The surface this minibinder covers on large ribosomal subunit protein bL25 from Tolumonas auensis takes in a helix rich in lysine and arginine, a neighbouring strand, and a loop that presents histidine, proline and valine.

The target sequence is: MSFTFQTEVRADLGKGASRRLRRAEQVPAILYGAGQEAVSLVLDHNKVITAQQEAAFYSEVLTLVVDGKEVKVKVAAVQRHPVKPKVVHLDFIRA

The 93-residue starting binder is: GPDDELLAVVQVGPLRVEALRNLESPDPSDVTYYLERWNPARGRWHELTWADTFEELRIVRAWYERRANDPELFTNDEAIARYESGEILEALQ

Folding the sequences together gives this model.
């Protein structure tokens, strides 16, 4: 159990909501796969930045806590900002 | 939306910039620039990144303009569209 991320399910989408996330040091993500509906999530940016420095982040099964439940996932995509040291968005796929 | 005012829209080939003023801020110069790419699979513009200053916008535009037609440049909208069509599910099995 090398990586576990707390998440919040994201109800408010759009540019205003995304700006508020960035200023709160949070990063938006999407969870999909296994025939289930896609879920929009929010993660803590500082924890993501630390974790994404490790090769294991990209290769191993991770745990997301979604509404208090542990969900096994893999990183499917990471979108990084070209200038700022920031992660713009994450994709997780159910493992 | 109600929290932002659209100030300008500029399209450069497959890329688009939207400048939005933050209506939640007392600072009238609190503007964010959104760089977007047309997503033909979903028929909409997808956000690639943002910039907080005009100089930063210039840099991120140049970076993505060099890569605007790169077939390996993914966006979250495109990944979701491929998953919803079943394409990703088959590739992962």

Every structure and binding outcome here is computed, and none comes from a measurement.

At the outset, acidic binder residues face the target's Lys15, Arg19, Arg20 and Arg23. The binder's fourth strand makes backbone hydrogen bonds to target Gln79 and His81, its first helix covers target Pro82 and Val83, and its second helix reaches target Tyr32. Each variant is made from, and compared with, the best design so far, the baseline.

We begin with p.Asn22Asp + p.Ile80Thr + p.Tyr83Leu. In the binder's second strand, Asn22 hydrogen-bonds to target Arg19, while its Ile80 and Tyr83 lie against the patch around target Tyr32. Predicted affinity is essentially unchanged. Asp22 forms salt bridges with target Arg19 and Arg23, but binder Glu24 loses its bridges and both mutated helix positions let go. Either these effects cancel or that patch contributes little.

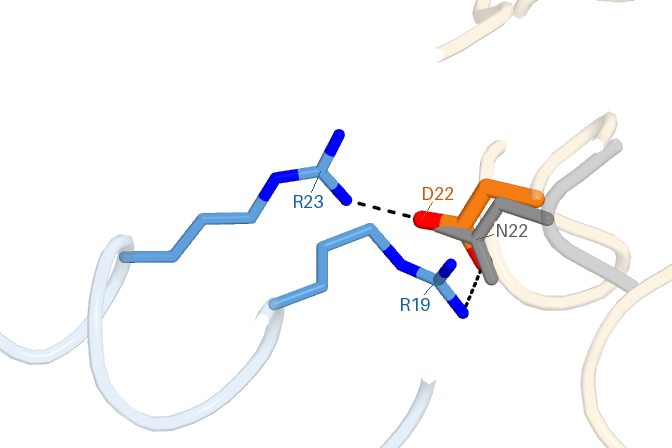
The p.Asn22Asp site, with the old side chain gray, the new one orange, and target Arg19 and Arg23 blue. Only one of the repeated predictions is pictured each time, with dashes for its possible hydrogen bonds; the text goes by what most predictions agree on, which may be fewer bonds.

The variant p.Ile80Ala + p.Ile88Met alters the second helix, where Ile80 rests on target Ile30 and Tyr32, and Ile88 grazes target Tyr32 and Ile93. The modelled interaction stays about as strong. Ala80 keeps only glancing contact while Met88 settles on target Ile30 and Ala38, perhaps an even trade.

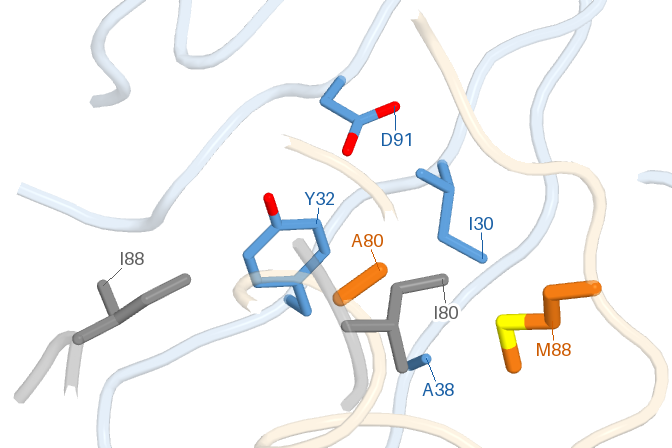
The p.Ile80Ala + p.Ile88Met sites, with the old binder overlaid on the new pose, beside target Ile30, Tyr32, Ala38 and Asp91.

In p.Asn22Asp + p.Asp52Glu, the partner of target Arg19 changes alongside a loop aspartate paired with target Lys84. This variant is predicted to bind worse. Both new carboxylates keep those partners and also reach target Arg23, but binder Glu24, Thr49 and Trp50 each lose a contact. Drawing both acids toward one arginine may disturb the surrounding fit.

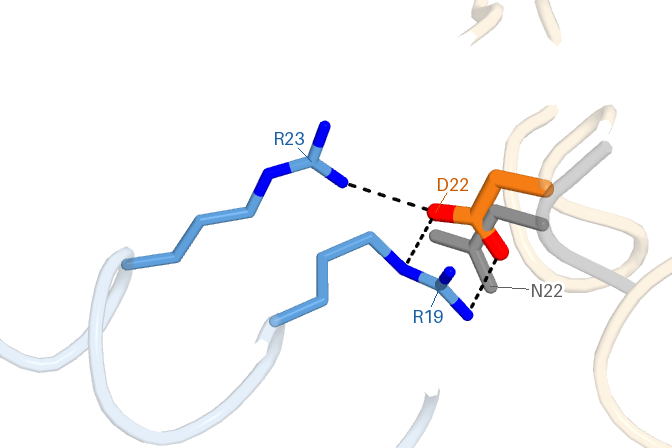
The p.Asn22Asp mutation with target Arg19 and Arg23.

With p.Leu20Tyr, a ring replaces a second-strand leucine lying against target Lys15. Predicted affinity holds level. Tyrosine leans on the same lysine, so its extra bulk apparently adds little.

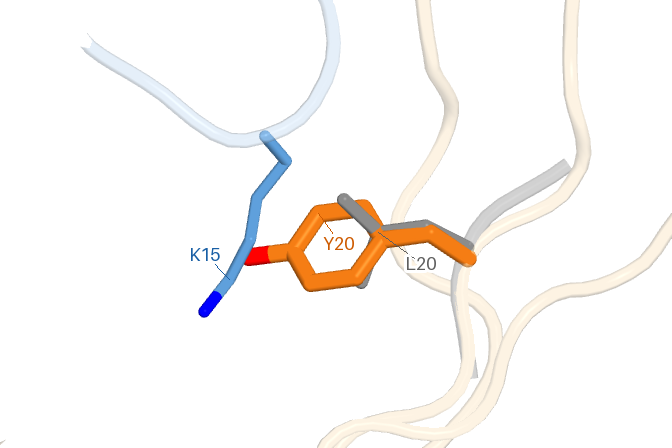
The p.Leu20Tyr mutation beside target Lys15.

Next, p.Ile59Lys + p.Glu84Ala changes a first-helix residue touching target Val83 and a second-helix glutamate with no stable partner. The modelled interaction gets stronger, and this becomes the baseline. Lys59 still meets Val83, presumably through its hydrocarbon stem, Ala84 stays unengaged, and binder Asp3 gains a backbone hydrogen bond to target Arg19. That bond also appears in variants that do not improve, so the contacts offer no clear explanation.

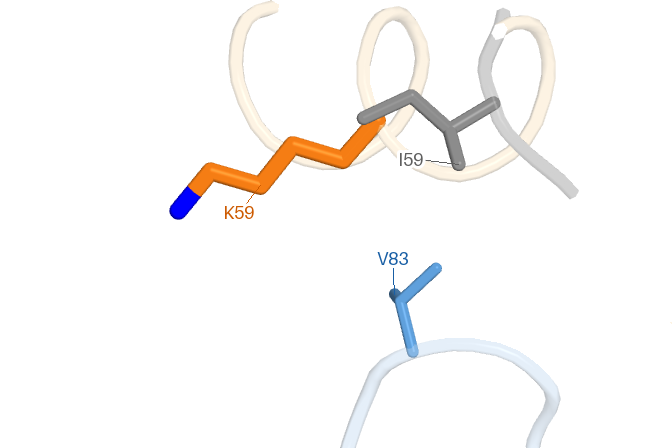
The p.Ile59Lys mutation beside target Val83.

The mutations p.Thr53Ser + p.Glu55Asp + p.Arg66Ala fall in or just before the first helix, at positions with no lasting hold on the target. Predicted affinity is higher, and all three are carried forward. The replacements make no consistent contact either, leaving the gain unexplained.

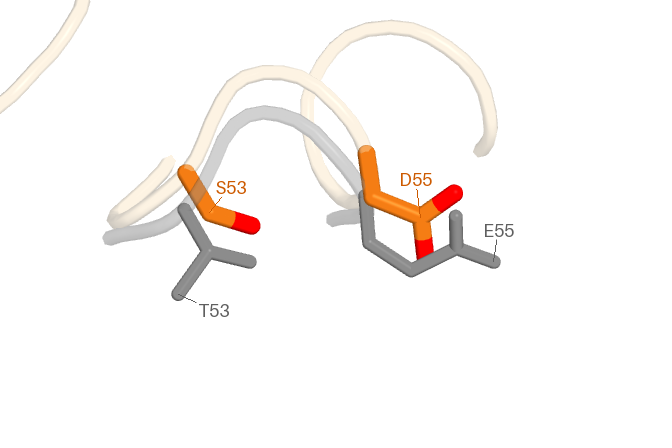
The p.Thr53Ser and p.Glu55Asp sites, with no target residue near enough to draw.

In the third strand, p.Asn39Asp adds a charge at a position that does not engage the target. The variant is predicted to bind about equally well. Asp39 finds no partner, suggesting that negative charge alone is not enough against this basic surface.

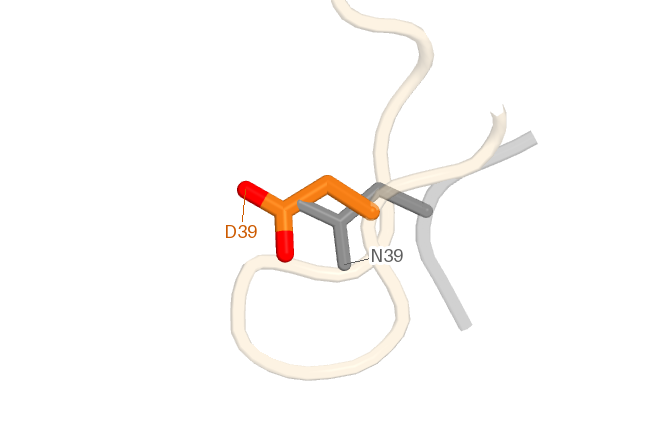
The p.Asn39Asp site, with no target residue within drawing range.

The combination p.Asn22Asp + p.Asp52Glu + p.Lys59Ala revisits the partners of target Arg19 and Lys84, and trims a lysine that now only brushes target Val83. Predicted affinity is lower. Both acids again reach target Arg23, while packing is lost between binder Glu24 and target Arg20, and between binder Thr49 and target Pro82. Ala59 still brushes the valine, so the acidic pair seems the likelier cause.

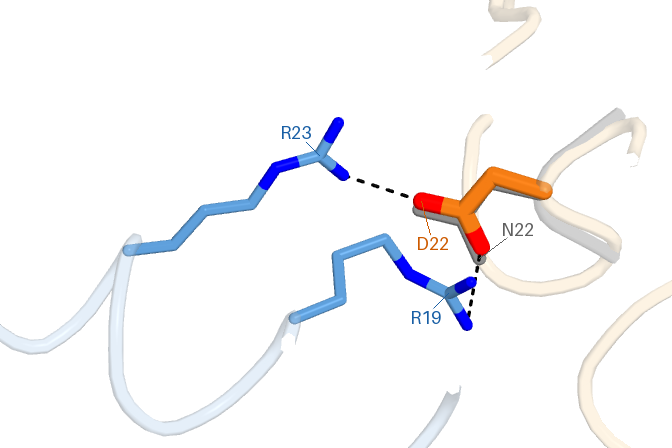
Target Arg19 and Arg23 around p.Asn22Asp.

Both mutations in p.Thr49Ala + p.Trp63Tyr face the target loop. Thr49, in the fourth strand, hydrogen-bonds to target His81; Trp63, in the first helix, covers target Pro82 and Val83 and bonds to the proline's backbone. The modelled interaction gets weaker. Ala49 touches His81 and Pro82, and Tyr63 only Pro82, with both hydrogen bonds gone. Thinner coverage of the loop is a plausible reason, though neither mutation is isolated.

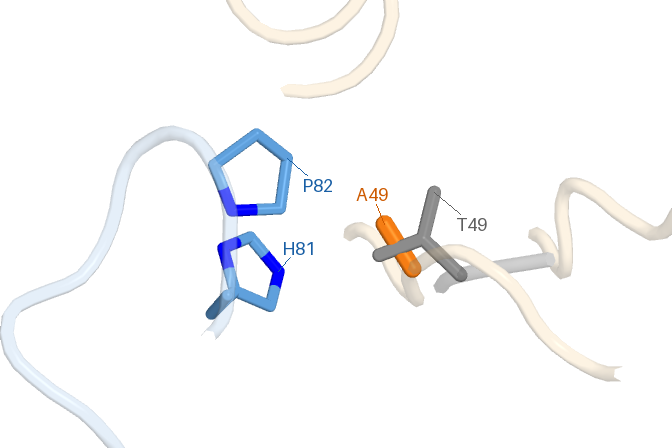
The p.Thr49Ala mutation with target His81 and Pro82.

Back in the second helix, p.Asn76Asp + p.Arg82Phe replaces residues that have no regular target contact in the current baseline. Predicted affinity is slightly higher, and both are kept. Neither new side chain engages the target, so the small gain has no evident source.

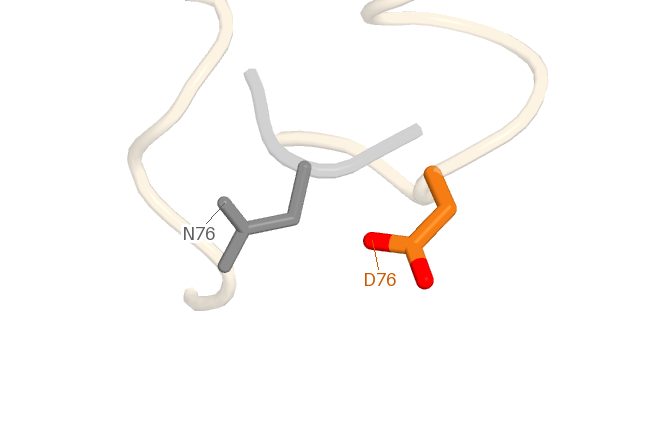
The p.Asn76Asp site, with the old binder overlaid on the new pose and no target residue close enough to show.

The variant p.Gln11Arg + p.Asp52Glu changes an unengaged first-strand glutamine and the aspartate paired with target Lys84. It is predicted to bind worse. Arg11 finds no partner, Glu52 bridges target Arg23 and Lys84, and binder Trp50 comes off that lysine. Every variant carrying Glu52 has fared worse, which suggests the longer acid fits poorly, although it is never tested alone.

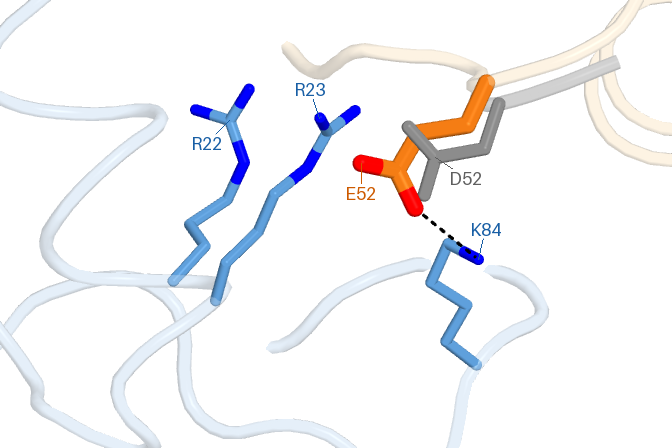
The p.Asp52Glu mutation among target Arg22, Arg23 and Lys84.

On its own, p.Thr49Met replaces the threonine that bonds to target His81 and touches target Pro82. The modelled interaction gets stronger, and Met49 joins the baseline. It gives up the hydrogen bond but spreads across target Gln79, His81, Pro82 and Val88. A long, flexible, nonpolar side chain probably fills this surface better than threonine or alanine can.

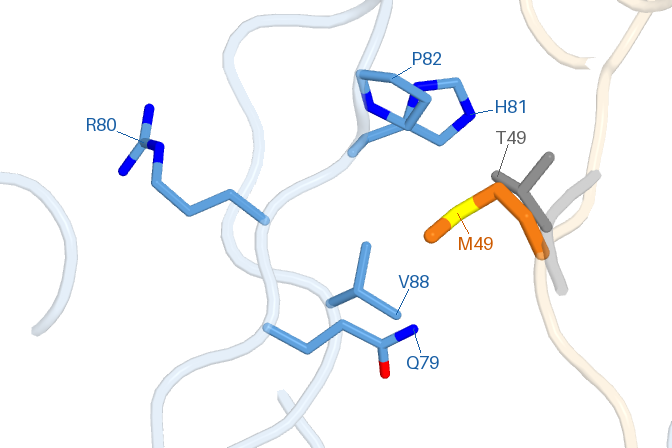
The p.Thr49Met mutation with target Gln79, Arg80, His81, Pro82 and Val88.

Opposite the basic helix, p.Asp3Lys + p.Tyr34Ser changes a loop aspartate paired with target Arg20 and a third-strand tyrosine that lies on target Lys15 and hydrogen-bonds to target Arg22. Predicted affinity is far lower. Lys3 puts positive charge beside Arg20, Ser34 loses touch, and binder Glu24 and Glu36 lose salt bridges. Repulsion and lost packing probably both contribute, in unknown shares.

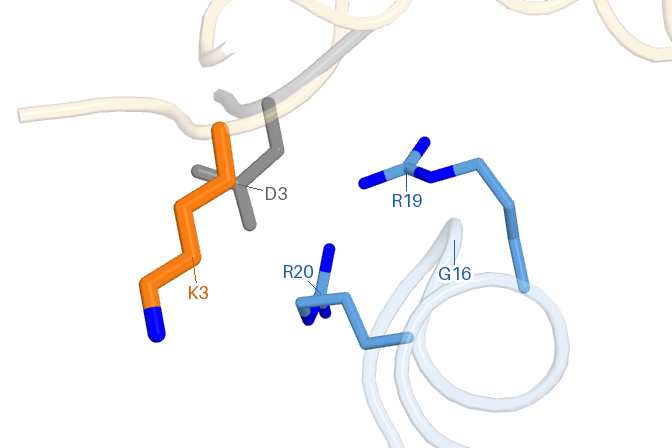
The p.Asp3Lys mutation near target Gly16, Arg19 and Arg20.

With p.Val60Ile, a first-helix valine resting on target Pro82 grows by one carbon. This variant is predicted to bind far worse. Ile60 touches target His81, Pro82 and Val83, but binder Met49 comes away from target His81 and Val88, and binder Asp30 loses target Arg23. The added bulk may crowd a snug site and displace the methionine.

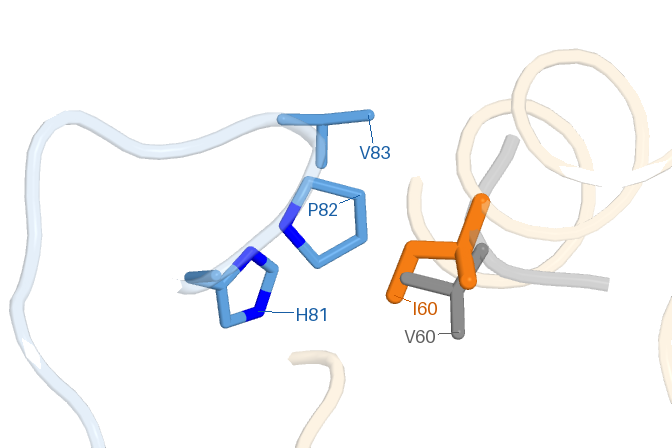
The p.Val60Ile mutation against target His81, Pro82 and Val83.

The best design overall is therefore p.Thr49Met + p.Thr53Ser + p.Glu55Asp + p.Ile59Lys + p.Arg66Ala + p.Asn76Asp + p.Arg82Phe + p.Glu84Ala. It is predicted to bind far better than the starting binder, and its interface is modelled with confidence.

Its sequence is: GPDDELLAVVQVGPLRVEALRNLESPDPSDVTYYLERWNPARGRWHELMWADSFDELRKVRAWYEARANDPELFTDDEAIAFYASGEILEALQ

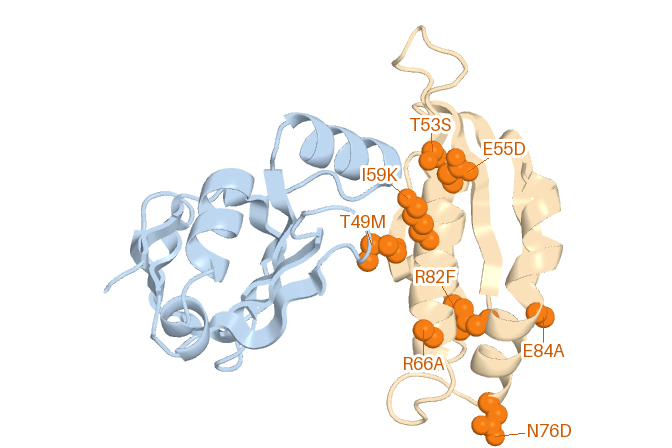
The whole final complex, with the target pale blue, the binder pale orange, and side chains that differ from the start as orange spheres.

Against the target's basic helix, the predictions favor acids at binder positions 3, 4, 18, 24, 30 and 36, with binder Asn22 and Tyr34 adding hydrogen bonds and packing. Along the target's strand and loop, they favor backbone bonds from binder Leu48 and Trp50, the broad ring of that tryptophan, and a long nonpolar side chain at 49. Binder Val60 and Trp63 cover target Pro82, binder Lys59 meets target Val83, and binder Asp52 and Glu56 pair with target Lys84. They disfavor enlarging Val60 to isoleucine and, on the less certain evidence of combined mutations, a longer acid at binder position 52, a positive charge at 3, or smaller side chains at 34, 49 and 63. Judge each added contact by what it displaces elsewhere.